Designing a nanobody against a HAD-like domain protein

This site on a HAD-like domain protein poses a mixed chemical problem: aromatic side chains that favor burial lie among carboxylates that need water or polar partners. All structures here are modelled, and each verdict on binding comes from calculation rather than experiment.

Target: MKIIFLDIDGVLNNAMDIDEHQDVMLNGEYYGFYSPRCVDRLNSLTEKTGASIVLGSVWRSGLTIDEINELFTNMGINAKCIGKTDELHQRWAFRGNEIHKWMIDNKELIGSYYDFRSYVILDDDTDMLMWHNNNYVNCDPEIGMTDRTVSKAQAILNHAPCHDAGQEFI

Starting nanobody: DVQLVESGGGVVQPGGSLRLSCVASGYTSTITEAGWYRQAPGKEREKVAHISRKGVLYYADSAKGRFTISRDESKNTVYLQMNSLRPEDTAAYYCRARTTDRPAFYWGQGTLVTVSS

Structure prediction before any mutation:
Amino acid sequence: MKIIFLDIDGVLNNAMDIDEHQDVMLNGEYYGFYSPRCVDRLNSLTEKTGASIVLGSVWRSGLTIDEINELFTNMGINAKCIGKTDELHQRWAFRGNEIHKWMIDNKELIGSYYDFRSYVILDDDTDMLMWHNNNYVNCDPEIGMTDRTVSKAQAILNHAPCHDAGQEFI
Amino acid sequence: DVQLVESGGGVVQPGGSLRLSCVASGYTSTITEAGWYRQAPGKEREKVAHISRKGVLYYADSAKGRFTISRDESKNTVYLQMNSLRPEDTAAYYCRARTTDRPAFYWGQGTLVTVSS
């Protein structure tokens, strides 16, 4: 099983492309905006790897998994959301802690969190735990998810060497 | 129930400045992210500026270098400082904000900006 721990803000949207952003609605209300280019890159990654998504974005707040998958459909995301991380608070509100807890809680799905390595974290946040460092692809919120992000994430999910095949595209 | 209230609109000459404000009402509802949209008569509504929960600033090309979005957390208020105003900036300006009480955005009722001689 391959898993993407996905943030949305700074990954699927970006400061550079705001004029090209599309608003997304769910149940008649606005939930945010996204870059179609960044979503196309996510779809390329999930098509190439078969990865499923666990959502860690603030966009998950108050939504069921079914509602998140409807939101993904409305954004043009083809991959399935299979879960969301818990929203931890105060001194525990680090993205790495939330991801770690999900892995502990989902042992039946992924086995021991200690042995599970077929995952990647796509996030613009810098508060990851050191032990996730080899599975983390940091996105620059100015540009979001790029073709280089796809190459790095694919290599991590497939346990393959990452070749820097090209320039970052905007 | 949260209500967003815009203010600061008005009539200004080309080259002038205006500061729009958006205040969220409600005892426990803090703005976590917000943006400004505008709609001129006969045109589609467009995003002008946005400030994310982490403080990342987003500007439409038409606003870059002239407009500044900011947030004052102590006043639960978001601002749009508009400088070097042009006639094409004439529109109704709407605040859109997410708050701590729900994941969907609230919309304000709008404030009119008119740039003319």

Residues are numbered sequentially along each chain. Each candidate mutates the running best, initially the starting nanobody.

1. Q: In CDR3, Phe105 lies against target Tyr30, Tyr31 and Gly32, with a backbone hydrogen bond to Tyr30. What does Phe105Ile do?

A: It is predicted to weaken binding greatly, and no reliable pose emerges. Isoleucine branches close to the backbone, which may hinder pairing with the target strand.

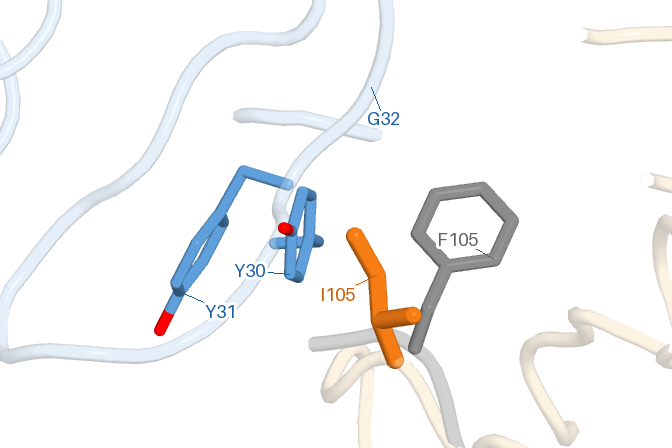
Phe105Ile overlaid on the earlier pose by target Tyr30, Tyr31 and Gly32, with old side chains gray, new ones orange and target residues blue. In every panel, a dashed line is a polar contact in that particular model; the text follows the consensus of the predictions, so the two can differ.

2. Q: Glu33 in CDR1 sits near a like charge, target Asp9, while Phe105 covers the Tyr30 strand. How does Glu33Asp/Phe105Met fare?

A: This candidate is more likely to bind, by the model, and becomes the running best. Asp33 remains near Asp9. Met105 keeps the backbone bond and packing with Tyr30, while binder Tyr37, Tyr58 and Arg98 gain packing on target Tyr30, Asn13 and Val58, respectively. Flexible methionine may let the surfaces settle together, but neither mutation can be credited alone.

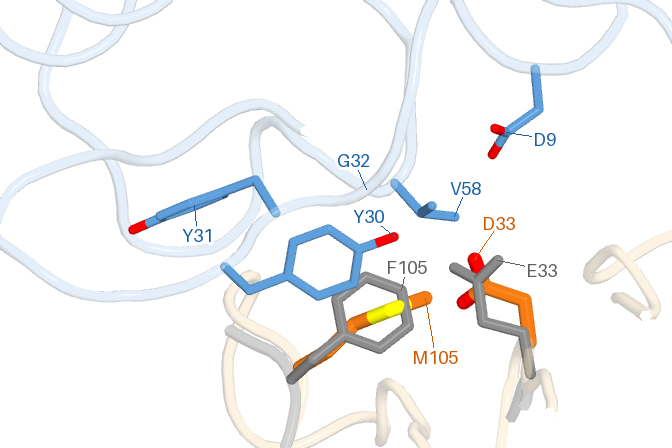
Glu33Asp/Phe105Met with target Asp9, Tyr30 and Tyr31.

3. Q: Tyr59 in CDR2 only grazes target Ala15 and Ile18. What follows from Tyr59Asp?

A: Predicted binding weakens sharply. Asp59 just brushes Ile18, and binder Tyr37 stops packing against target Tyr30. These small changes explain little; perhaps the tyrosine supports the nanobody's own fold.

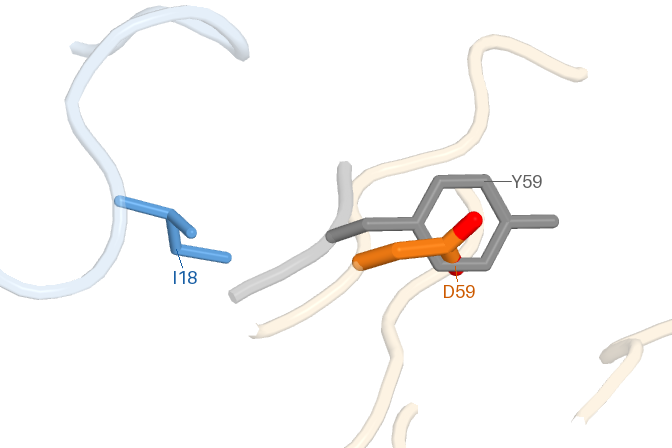
Tyr59Asp beside target Ile18.

4. Q: In CDR3, Arg96 rests on target Tyr30, while Arg98 hydrogen-bonds to the Tyr31 backbone and lies against Val58 and Trp59. What about Arg96Met/Arg98Met?

A: The model finds binding much less likely and cannot place the nanobody confidently. Methionine cannot replace the hydrogen bond from Arg98, a plausible cause, although the paired mutations leave this uncertain.

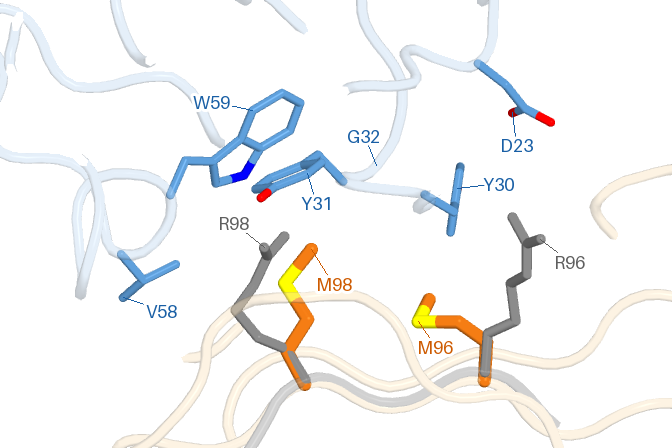
Arg96Met/Arg98Met overlaid on the earlier pose near target Tyr30, Tyr31, Val58 and Trp59.

5. Q: Leu57 in CDR2 makes glancing contact with target Ala15. Does Leu57Ile matter?

A: It is predicted to weaken binding. The Ala15 contact stays marginal, but binder Lys54 loses salt bridges to target Asp7, Asp123 and Asp124. The altered branching may nudge the loop.

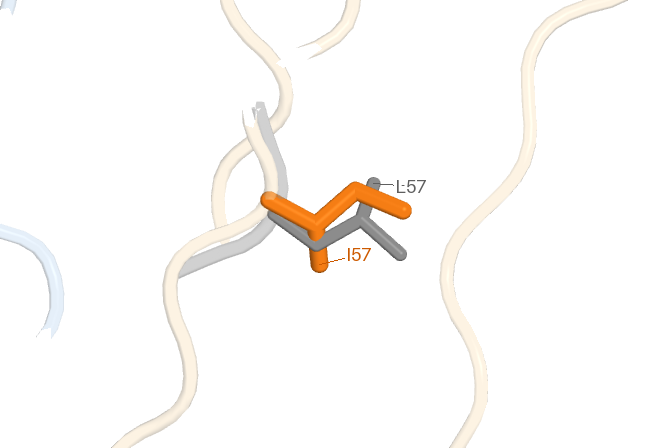
Leu57Ile, with no target residue near enough to draw.

6. Q: In CDR3, Pro103 nestles among target Tyr31, Trp59, Ser61 and Leu63, and Ala104 touches Glu29 and Tyr31. How does Pro103Asn/Ala104Leu compare?

A: Binding becomes far less likely, by the model. Asn103 hydrogen-bonds to target Tyr31 and the backbones of Val58, Trp59 and Ser61, but leaves Leu63. Leu104 keeps alanine's partners, while binder Tyr37 loses its hold on target Tyr30. Either larger side chain might crowd the loop.

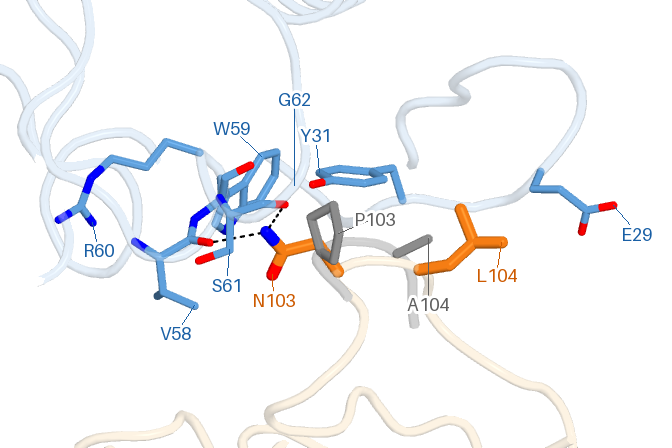
Pro103Asn/Ala104Leu with target Glu29, Tyr31, Trp59 and Ser61.

7. Q: His50 in CDR2 sits against target Phe33. What is the effect of His50Leu?

A: A large loss of binding is predicted, with no dependable pose. The flat histidine ring may fit Phe33 in a way that branched leucine cannot.

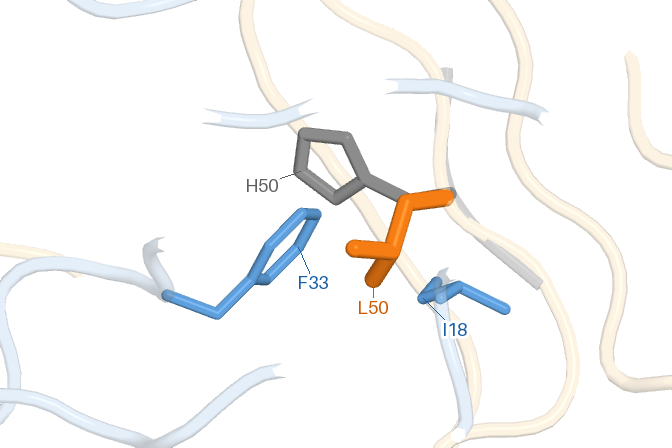
His50Leu overlaid on the earlier pose near target Ile18 and Phe33.

8. Q: Arg96 leans on target Tyr30. What happens with Arg96Tyr?

A: The mutation is predicted to strengthen binding and is carried forward. Tyr96 keeps that contact, and binder Trp107 now joins it on Tyr30. An aromatic cluster probably suits this spot better than a positive charge.

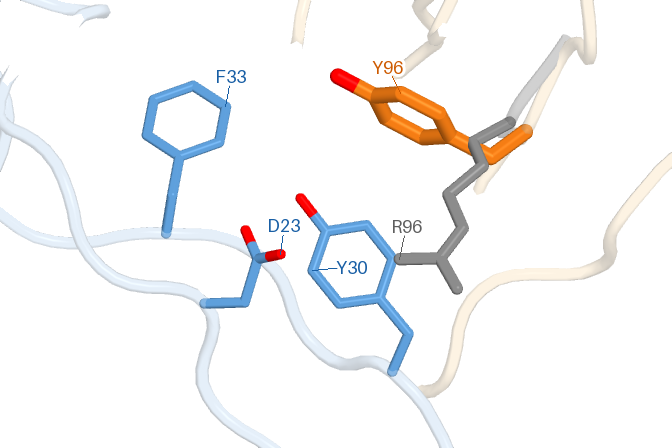
Arg96Tyr with target Asp23, Tyr30 and Phe33.

9. Q: Val56 in CDR2 touches target Pro141, and Arg98 spans the target's Tyr31 backbone, Val58 and Trp59. How does Val56Tyr/Arg98Lys perform?

A: This candidate is less likely to bind, by the model. Tyr56 adds contact with target Ala15 and a hydrogen bond to Glu142. Lys98 retains the Tyr31 bond but leaves Val58 and Trp59, and binder Tyr96 loses target Tyr30. The lost packing may outweigh the gains, though the two effects cannot be separated.

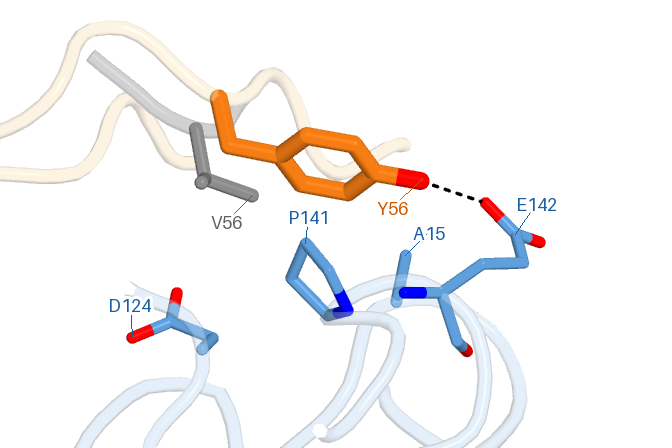
Val56Tyr with target Ala15, Pro141 and Glu142.

10. Q: Arg98 both hydrogen-bonds to target Tyr31 and covers Val58 and Trp59. What does Arg98His do?

A: Predicted binding falls steeply, and the pose is uncertain. Histidine can donate a hydrogen bond but is probably too short to serve both roles.

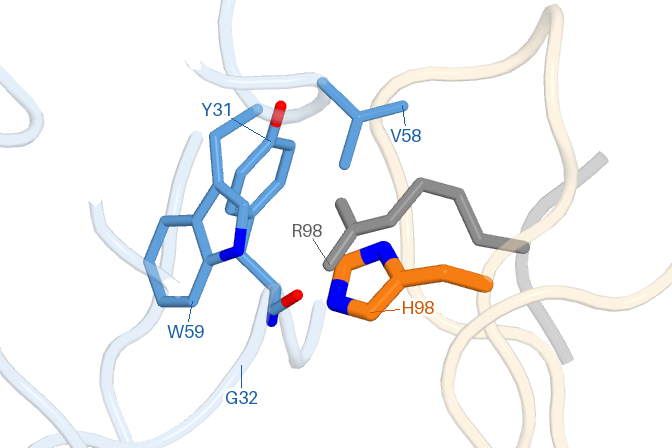
Arg98His near target Tyr31, Val58 and Trp59.

11. Q: With Arg98 contacting those same target residues, how does Arg98Val fare?

A: It too is predicted to weaken binding greatly, leaving no trustworthy pose. Valine offers neither reach nor a side-chain donor. All the substitutions here are consistent with a need for arginine's length and flat, hydrogen-bonding tip.

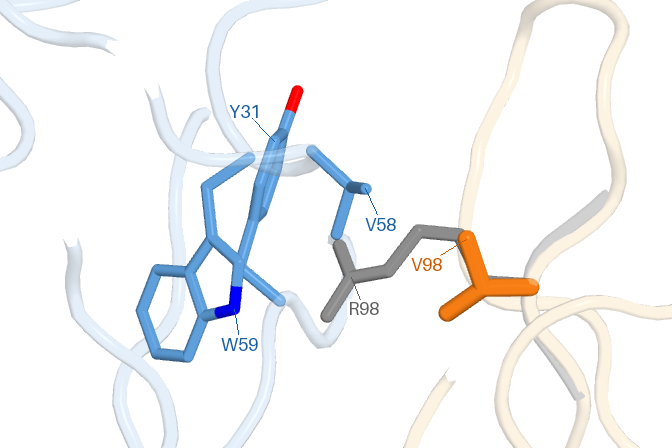
Arg98Val overlaid on the earlier pose near target Tyr31, Val58 and Trp59.

12. Q: Pro103 contacts target Tyr31, Trp59, Ser61 and Leu63. What follows from Pro103Ala?

A: The model rates binding more likely, making this the running best. Ala103 still packs against Tyr31, Trp59 and Leu63 and gains a backbone-to-backbone hydrogen bond with Ser61. Alanine has the backbone NH that proline lacks and remains compact, which probably explains the gain.

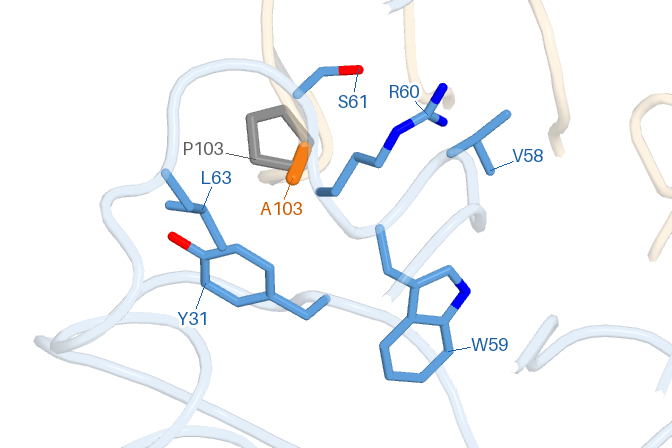
Pro103Ala with target Tyr31, Trp59, Ser61 and Leu63.

13. Q: In CDR2, Arg53 touches target Val58 near the like-charged Arg95, and Lys54 now rests on target Asp125. What about Arg53Glu/Lys54His?

A: Predicted binding is essentially unchanged, so the running best stays. Glu53 forms a salt bridge with Arg95 but lies near target Asp7 and Asp9. His54 keeps the Asp125 contact and hydrogen-bonds to Asp124. New attractions and repulsions may cancel.

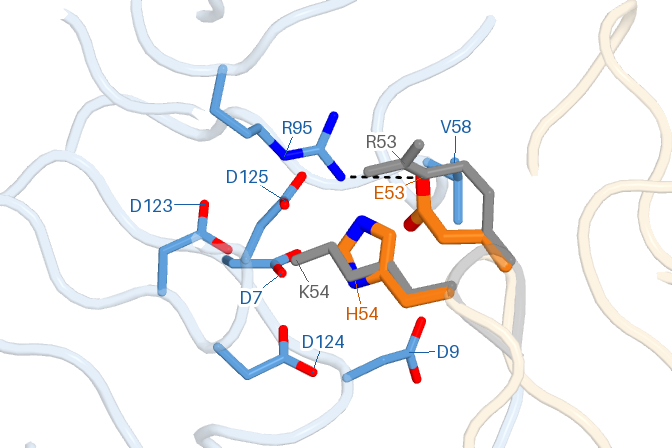
Arg53Glu/Lys54His with target Asp7, Asp9, Arg95, Asp124 and Asp125.

14. Q: Ala103 pairs with the backbone of target Ser61 and touches Tyr31, Trp59 and Leu63. How does Ala103Asn compare?

A: Binding is predicted to be much weaker. Asn103 hydrogen-bonds to the Trp59 and Ser61 backbones but loses packing on Trp59 and Leu63. The pose shifts, and binder Arg98 leaves target Val58 and Trp59. As candidate 6 also suggests, this niche seems to prefer a small nonpolar residue.

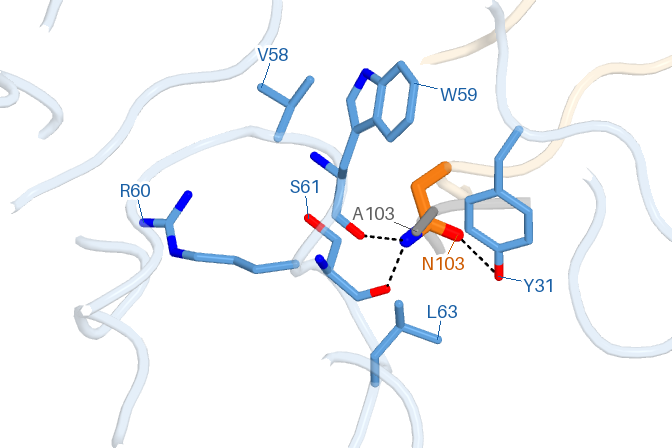
Ala103Asn with target Tyr31, Trp59, Ser61 and Leu63.

15. Q: Tyr58 in CDR2 hydrogen-bonds to target Asn13 and packs against it, Asn14, Ala15, Ile18 and Phe33. What does Tyr58Arg do?

A: It makes binding less likely, by the model. Arg58 keeps the Asn13 hydrogen bond and adds one to the Asn14 backbone, but gives up packing on Asn13 and Ile18. The ring probably fills this partly hydrophobic patch better.

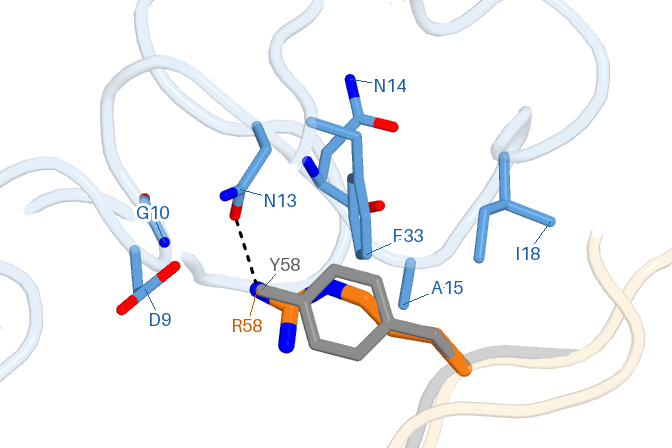
Tyr58Arg with target Asn13, Asn14, Ile18 and Phe33.

The best design overall is candidate 12, carrying Glu33Asp/Arg96Tyr/Pro103Ala/Phe105Met. It has a confidently modelled interface and is predicted to bind far better than the starting nanobody.

Final nanobody: DVQLVESGGGVVQPGGSLRLSCVASGYTSTITDAGWYRQAPGKEREKVAHISRKGVLYYADSAKGRFTISRDESKNTVYLQMNSLRPEDTAAYYCYARTTDRAAMYWGQGTLVTVSS

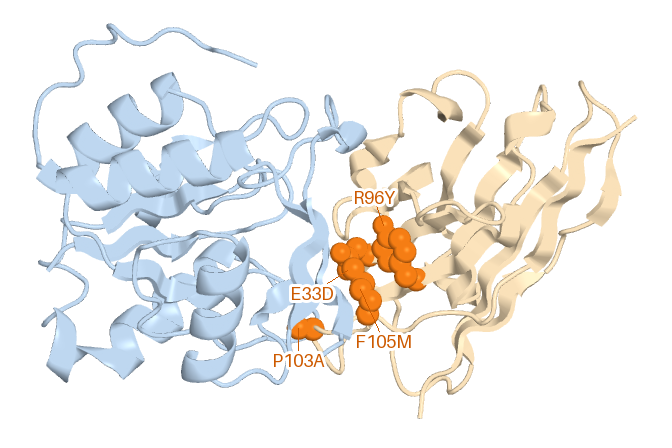
The final complex, with the target pale blue, the nanobody pale orange and mutated side chains as orange spheres.

The predictions favor a binder that grips target Tyr30 with Tyr37, Tyr96, Trp107 and an unbranched Met105 that pairs with its backbone. They favor arginine at binder position 98 to link target Tyr31, Val58 and Trp59, and a small residue with a free backbone NH at 103 to meet target Ser61. Around target Phe33, rings are preferred at binder positions 50 and 58, while the charges at 53 and 54 appear negotiable.

The predictions argue against isoleucine at binder positions 57 or 105, aspartate at 59, asparagine at 103, shorter side chains at 98, and extra hydrogen bonds that come at the expense of packing.